Tuning a minibinder against a Thermococcus exonuclease

The starting design is a 70-residue helical minibinder, modelled against an exonuclease from Thermococcus, or possibly one domain of it.

Target sequence: MIIVVYHNINATRKLEEFAKIAFGFDVDLLVISKPTGTAAQMGVPEIHKEAFKRGKNVLIVGDLPDAIEVVQPDKIYTITKFGKPTNWEELREKLKEKKVMFIFGGTEPGLGKKEIEMGTPINIKWEIGELGELAILLHELKR

Starting design: MDAERFKQLVRDGEFDEVFSVLLRILRQGASKEELEELIDFVIDMIEEEGDEGNEHLRNLLKILKIRLNQ

The two are predicted to dock like this:
């Protein structure tokens, strides 16, 4: 089971594109944590509508502890350039029987130290922004 | 008591406060029967709003269903 969390996003366009990628790859659950600004006012209603239309699963929560409380994942990874390189084969094996949560940061400079420490920090190798990192992650996990 | 508070907050449209109350219900270890009762209530509220209800009701329903299936 693949759970993807987008944390602390304030831009409608980025939220909508992130959701498009997650729904397109058919993640088991997309969690939006602590949306603010236009992402909260305009983006959240739109991705809820899109998820319903496409039969996809989305959840909105106030902060990361709420996401963890509701979902109760078996394993948490935080996506950060400060993490260890990703072992794709190991992750794919883990996903066969476990609920795995992947946390992405939505606002510069990304996830802070407290947020990174909520999971095992891993990097996607390329510093191409969270939209590209999400696409690479999901492609490798579902390969 | 928390279940009645949840229902009243939903009727009042106080969705920020109701989210906090729901998390408290879940932390206290709501039974499957209590979760099913709250699910039925939220479904009724969605039906009263017509079509698909509002996003807040759908979000509450998702939380309840995630926990019922665990």
């Amino acid at each position: 089971m693949i759970i993807v969390v987008y944390h602390n996003i304030n831009a409608t366009r980025k939220l909508e594109e992130f959701a498009k990628i997650a729904f397109g790859f058919d993640v088991d659950l997309l969690v939006i944590s602590k949306p603010t600004g236009t992402a909260a006012q305009m983006g959240v209603p739109e991705i809820h509508k899109e998820a319903f239309k496409r039969g996809k699963n989305v959840l909105i929560v106030g902060d990361l502890p709420d996401a963890i409380e509701v979902v109760q994942p078996d394993k948490i990874y935080t996506i950060t350039k400060f993490g260890k390189p990703t072992n794709w084969e190991e992750l794919r094996e883990k996903l066969k029987e476990k609920k795995v949560m992947f946390i992405f940061g939505g606002t510069e400079p990304g996830l802070g130290k407290k947020e990174i420490e909520m999971g095992t920090p891993i990097n996607i190798k390329w510093e191409i922004g969270e939209l590209g990192e999400l696409a690479i992650l999901l492609h490798e996990l579902k390969r | 008591m928390d279940a009645e508070r949840f229902k009243q907050l939903v009727r009042d449209g106080e969705f920020d406060e109701v989210f906090s109350v729901l998390l408290r219900i879940l932390r206290q270890g709501a039974s499957k029967e209590e979760l099913e009762e709250l699910i039925d209530f939220v479904i009724d509220m969605i039906e009263e709003e017509g079509d698909e209800g509002n996003e807040h009701l759908r979000n509450l329903l998702k939380i309840l269903k995630i926990r019922l299936n665990q």

The binder rests on its second and fourth helices. From the second, Phe19, Leu23 and Arg27 meet the target's Val61, Asp66 and Glu69. The fourth runs from the target's Pro45 and His48, along a strand that includes Leu59 and Ile60, to Val70.

All the structures and outcomes here are computed predictions, not measurements. Each design is compared with the baseline, the best design up to that point.

What happens on changing phenylalanine 19 to tyrosine? Predicted binding is unchanged, and the baseline stays. Phe19 lies against the target's Val61 and Asp66, whereas Tyr19, with its added hydroxyl, makes no consistent contact. That suggests this packing contributes little.

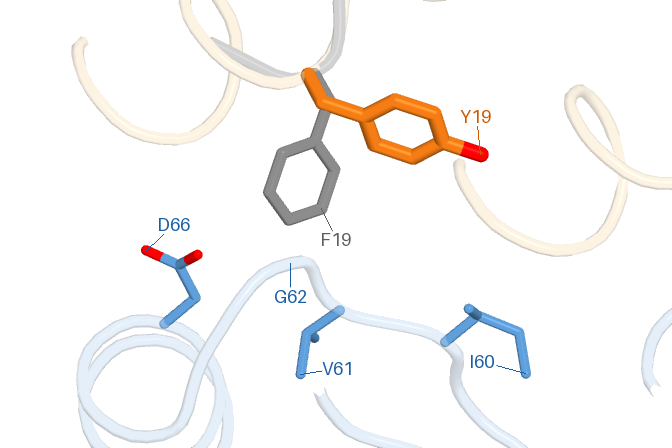
Phenylalanine 19 to tyrosine near the target's Ile60, Val61, Gly62 and Asp66, with the old side chain gray, the new one orange and target residues blue. Dashes in these pictures mark polar contacts in a single prediction; only those that persist from model to model count as bonds in the text.

How about glycine 53 to tyrosine together with glutamine 70 to asparagine? The pair is a predicted gain and becomes the baseline. Gly53, in a loop, has no lasting contact, but Tyr53 packs against the target's His48, Lys49 and Phe52 and hydrogen bonds to the side chain and backbone of His48. At the binder's tip, Gln70 hydrogen bonds to the backbone of the target's Val70 and Val71, while the shorter Asn70 bonds to its Gln72 and Lys99. Either substitution, or both, could be responsible.

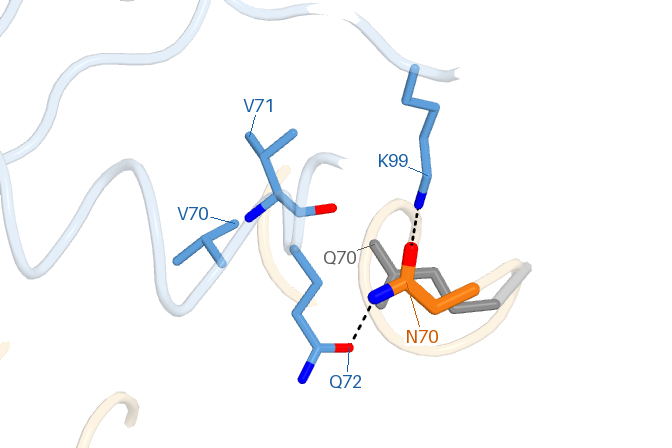
Glutamine 70 to asparagine, with the target's Val70, Val71, Gln72 and Lys99.

What does isoleucine 63 to phenylalanine do? It is predicted to bind worse. Both side chains on the fourth helix sit against the target's Leu59 and Val70. The binder's Asn59 even gains packing on the target's His48, and its Asn70 a bond to the target's Val70 backbone, so the contacts don't explain the loss. The ring may simply fit less comfortably.

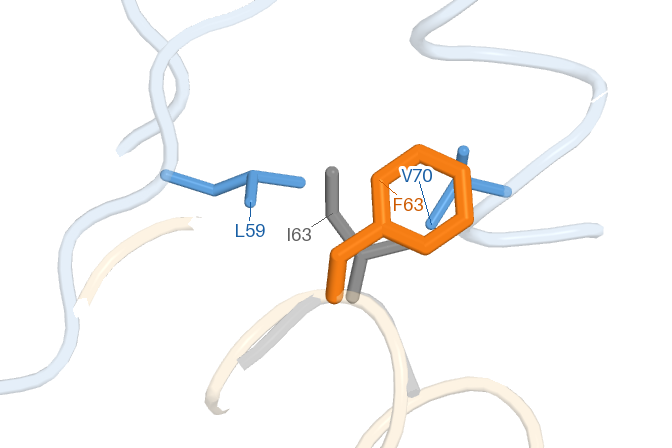
Isoleucine 63 to phenylalanine, beside the target's Leu59 and Val70.

How does leucine 23 to glutamate fare? It is a large predicted loss, with no reliable placement of the binder. Leu23 packs against the target's Asp66, so glutamate would bring one negative charge up to another, a plausible source of repulsion.

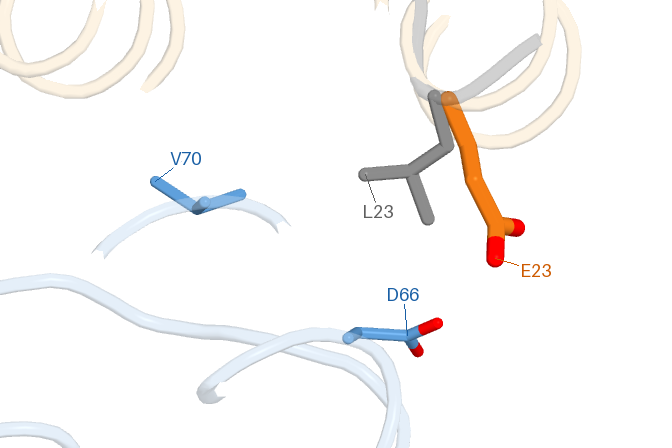
Leucine 23 to glutamate, overlaid on the baseline pose with the target's Asp66 and Val70.

And leucine 23 to tyrosine? Predicted binding is sharply reduced. Tyr23 keeps the contact with the target's Asp66 and reaches its Val70, but the binder's Phe19 comes away from the target's Val61 and Asp66. Losing that packing is tolerated in the Tyr19 design, so it may be a symptom here, with the rigid ring disturbing how the second helix sits.

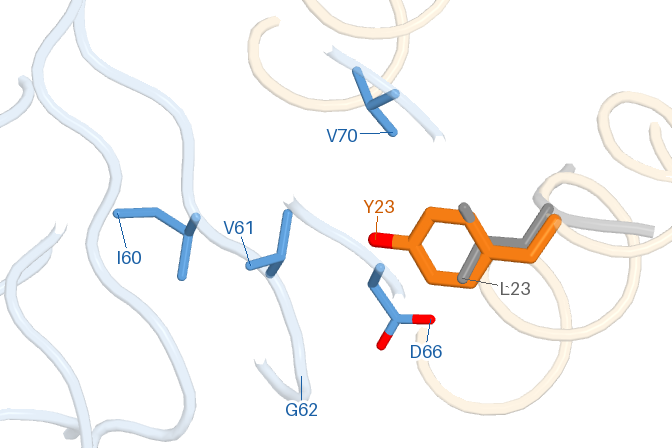
Leucine 23 to tyrosine, with the target's Ile60, Val61, Gly62, Asp66 and Val70.

What comes of glutamate 55 to serine? The substitution is predicted to be neutral and is not kept. Glu55, at the start of the fourth helix, rests on the target's Pro45 and His48, and the small serine touches only His48. Apparently the negative charge is not needed here.

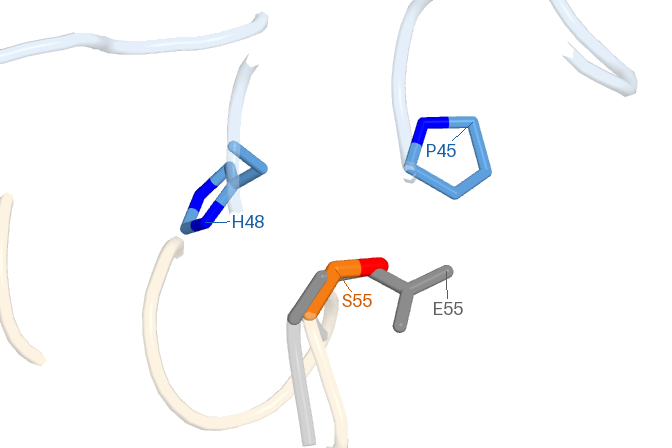
Glutamate 55 to serine, near the target's Pro45 and His48.

What about arginine 67 to histidine? This is predicted to diminish binding severely, and the binder's position becomes uncertain. In the baseline, Arg67 forms a salt bridge with the target's Glu69 and hydrogen bonds to its backbone. Histidine is shorter and mostly uncharged, so it probably cannot take over that role.

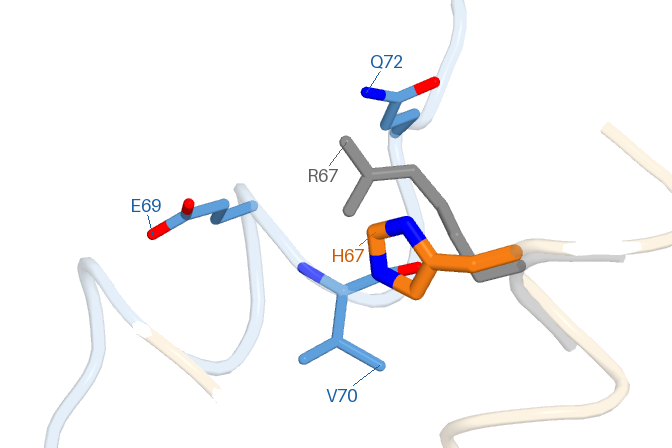
Arginine 67 to histidine, with the target's Glu69, Val70 and Gln72.

How does the binder respond to asparagine 59 to methionine plus isoleucine 66 to leucine? It is predicted to bind far worse, with no trustworthy pose. The binder's Asn59 packs on the target's Ile60 and hydrogen bonds to its backbone and to His48, bonds that methionine is poorly equipped to make. Ile66 nestles against the target's Leu29 and Val70, where leucine would present a different shape. The two effects cannot be separated.

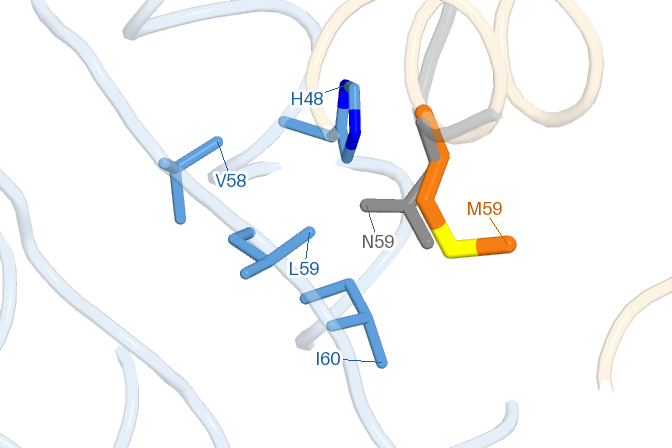
Asparagine 59 to methionine, overlaid on the baseline pose with the target's His48, Val58, Leu59 and Ile60.

What follows from leucine 26 to methionine with glutamate 55 to alanine? Together they give a large predicted loss. Leu26, on the second helix, only grazes the target's Glu69 and Val70, and Met26 has no steady contact. Ala55 keeps the target's His48 but gives up Pro45. The binder's Leu23 also leaves the target's Asp66, and Tyr53 loses its bond to the target's His48 backbone. Since serine is tolerated at 55, suspicion falls on Met26, though it is not tested alone.

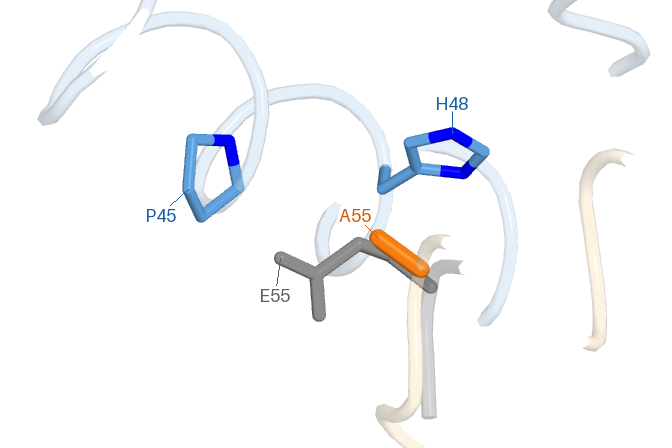
Glutamate 55 to alanine, beside the target's Pro45 and His48.

Where does arginine 58 to alanine lead? Predicted binding is greatly reduced, and no dependable pose emerges. Arg58 reaches from the fourth helix to lie against the target's Phe52. Arginine's long chain and flat, charged tip suit an aromatic ring, and alanine's methyl group is probably too short to reach it.

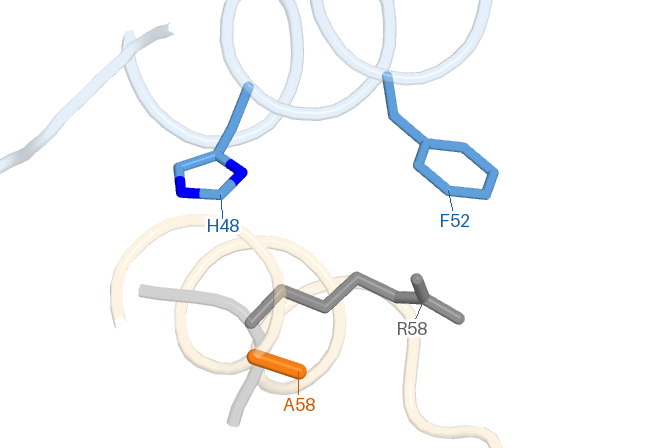
Arginine 58 to alanine, overlaid on the baseline pose with the target's His48 and Phe52.

What is the effect of leucine 26 to glutamine? It is predicted to be strongly deleterious, again leaving the pose in doubt. Leucine's light touch on the target's Glu69 and Val70 hardly accounts for that. Leu26 may instead help hold the binder's helices in place, a job for which both its shape and its hydrophobicity could matter.

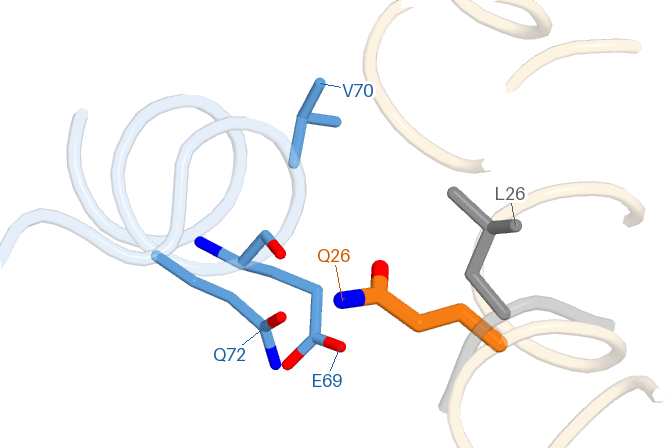
Leucine 26 to glutamine, overlaid on the baseline pose with the target's Glu69, Val70 and Gln72.

How does arginine 67 to glutamate turn out? The design is predicted to bind much worse, and it adopts a different pose. The salt bridge and backbone bond to the target's Glu69 are gone, and Glu67 merely brushes the target's Val58 and Leu59. Like histidine, glutamate lacks arginine's reach and positive charge, and it would also be expected to repel Glu69.

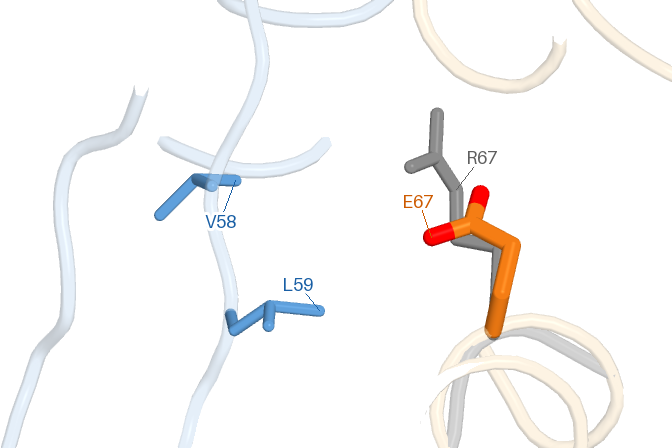
Arginine 67 to glutamate, with the old binder overlaid on the new pose near the target's Val58 and Leu59.

What do tyrosine 53 to histidine and asparagine 59 to tryptophan do together? They bring a steep predicted loss and a changed pose. His53 keeps none of tyrosine's contacts with the target's His48, Lys49 and Phe52. Trp59 abandons asparagine's partners, the target's His48 and Ile60, to pack on its Val70 and Gln72 and bond to the backbone of its Glu69 and Val70. Tryptophan may be too bulky for the original site, but either substitution could drive the move.

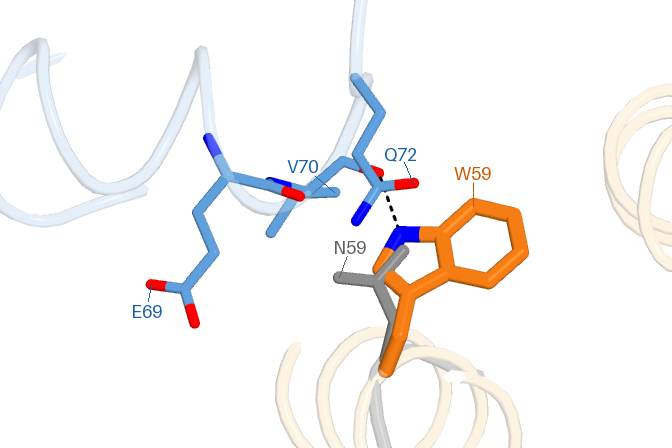
Asparagine 59 to tryptophan, with the old binder overlaid on the new pose near the target's Glu69, Val70 and Gln72.

How about leucine 23 to methionine? Predicted binding is improved, and this becomes the baseline. Met23 keeps leucine's packing on the target's Asp66 and extends to its Val70. The binder's Phe19 adds contact with the target's Gly62, and Arg67 with the target's Gln72. Tyrosine reaches Val70 too, so the advantage probably lies in getting there with a slim, flexible chain that carries no charge.

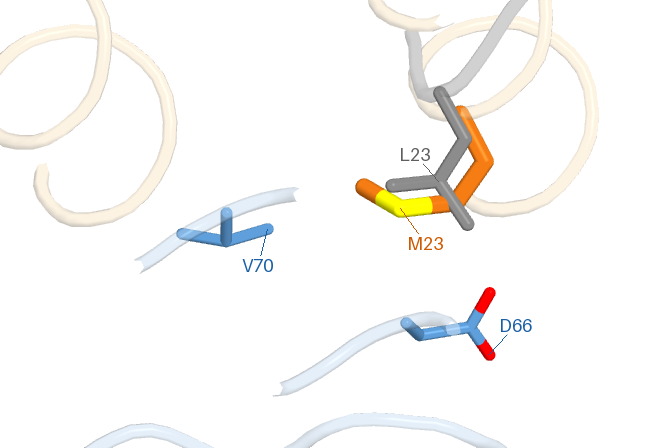
Leucine 23 to methionine, with the target's Asp66 and Val70.

What happens with asparagine 70 to tyrosine? It is a predicted loss. In the current baseline, Asn70 hydrogen bonds to the target's Gln72, Lys99 and Val70 backbone. Tyr70 only skims the target's Val71 and Lys99, and the binder's Arg67 loses contact with the target's Gln72. An amide seems better matched than a large ring to these polar groups.

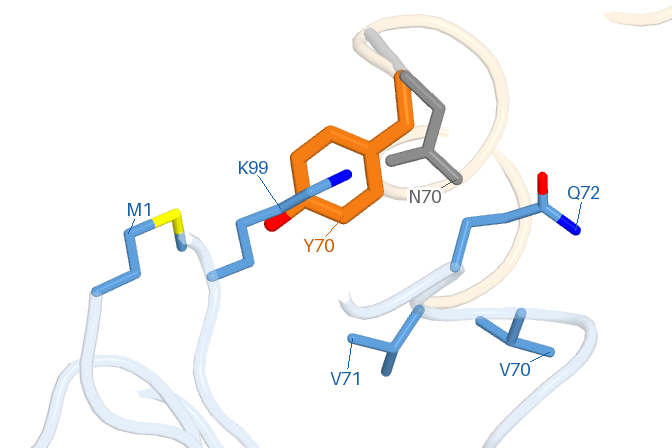
Asparagine 70 to tyrosine, with the target's Met1, Val70, Val71, Gln72 and Lys99.

What does arginine 58 to lysine change? It is predicted to diminish binding. Lysine keeps the charge but scarcely reaches the target's Phe52, and the binder's Tyr53 and Asn59 lose their hydrogen bonds to the target's His48. Taken with the alanine result, this suggests that arginine's flat guanidinium group, lying against Phe52, helps steady the neighboring contacts.

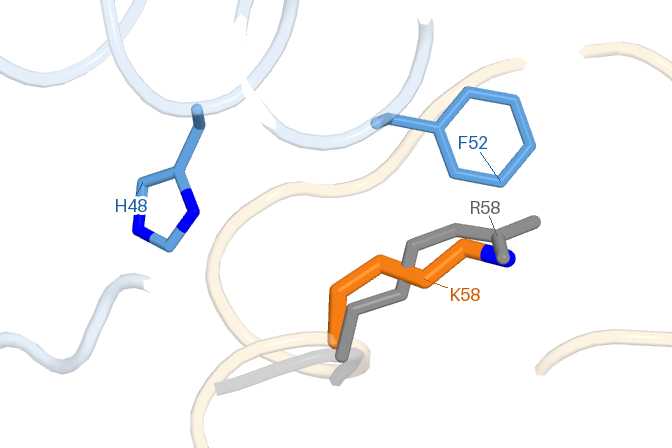
Arginine 58 to lysine, near the target's His48 and Phe52.

And glutamate 55 to tyrosine? This is predicted to boost binding and is carried forward as the baseline. Tyr55 keeps glutamate's contacts with the target's Pro45 and His48 and adds its Val44, although the binder's Arg67 slips off the target's Gln72. The ring probably covers this largely nonpolar patch better than either glutamate or serine does.

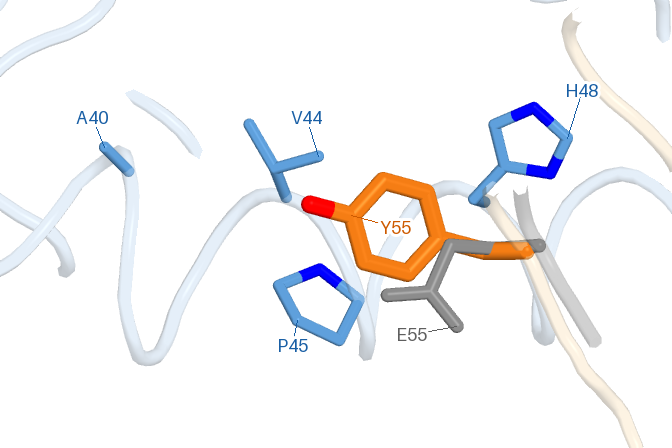
Glutamate 55 to tyrosine, with the target's Ala40, Val44, Pro45 and His48.

What comes of leucine 68 to lysine? Predicted binding stays about the same, so the baseline stands. Neither side chain, near the end of the fourth helix, makes steady contact with the target, which likely explains the indifference. The neighboring Arg67 picks up a hydrogen bond to the target's Glu69 backbone, with no evident benefit.

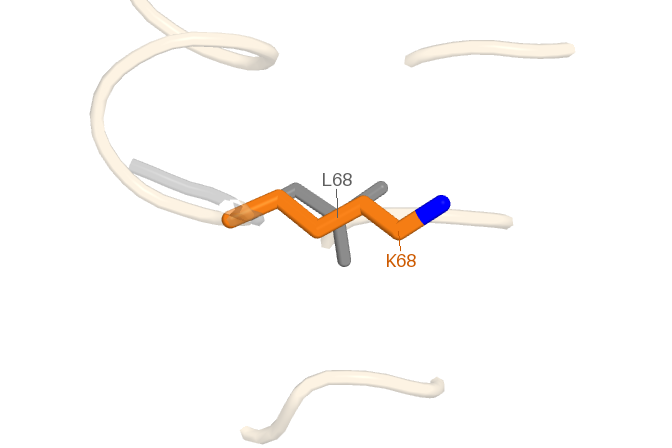
Leucine 68 to lysine, with no target residue close enough to be drawn.

How does lysine 62 to valine fare? It is predicted to be deleterious. Valine still packs on the target's Leu59 but cannot make lysine's hydrogen bond to the target's Asn57. Farther off, the binder's Met23 leaves the target's Asp66, Arg27 switches its salt bridge from the target's Asp66 to Glu69, and Arg67 loses its own bridge to Glu69. Lysine's long chain and polar tip may help keep the whole binder aligned.

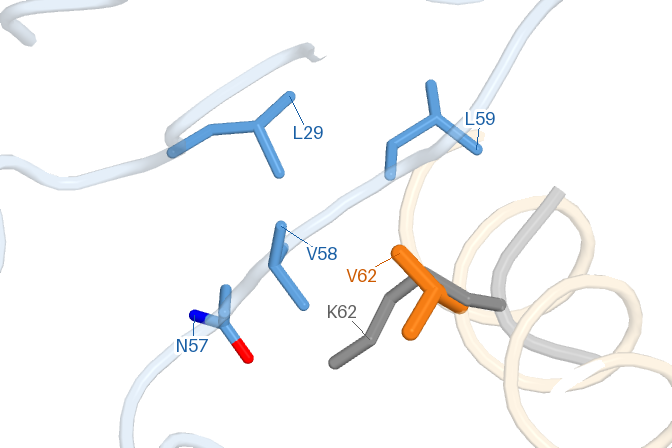
Lysine 62 to valine, with the target's Leu29, Asn57, Val58 and Leu59.

The best design overall carries leucine 23 to methionine, glycine 53 to tyrosine, glutamate 55 to tyrosine and glutamine 70 to asparagine. It is predicted to bind far better than the start, and its interface is modelled with confidence.

Final design: MDAERFKQLVRDGEFDEVFSVLMRILRQGASKEELEELIDFVIDMIEEEGDEYNYHLRNLLKILKIRLNN

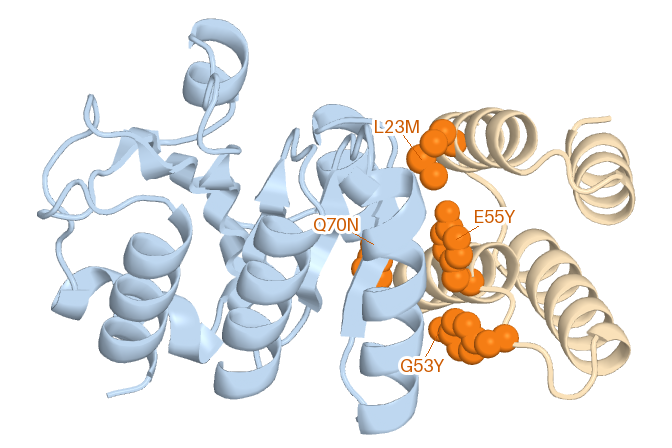
The whole final complex, with the target pale blue, the binder pale orange and the side chains that differ from the start as orange spheres.

So what does this target want? Along its helix from Val44 to Phe52, the predictions favor broad, flat side chains on the binder: tyrosine at 55, arginine at 58 and tyrosine at 53, though the last is only ever changed alongside another substitution. In the middle, they favor keeping the binder's Asn59 and Lys62, which hydrogen bond to the target's strand at Ile60 and Asn57, and its Ile63 and Ile66, which cover the target's Leu29, Leu59 and Val70. The evidence for Asn59 and Ile66 also comes only from paired substitutions.

Around the target's acidic Asp66 and Glu69, the predictions favor a flexible, uncharged methionine at binder position 23 and an arginine at 67, with the untested Arg27 supplying another salt bridge. A small amide suits binder position 70, and Leu26 is best kept despite its slight contact. Positions 19 and 68 tolerate the substitutions tried. The predictions argue against acidic side chains at 23 and 67, aromatic rings at 23, 63 and 70, and shorter replacements for the long, basic side chains at 58, 62 and 67.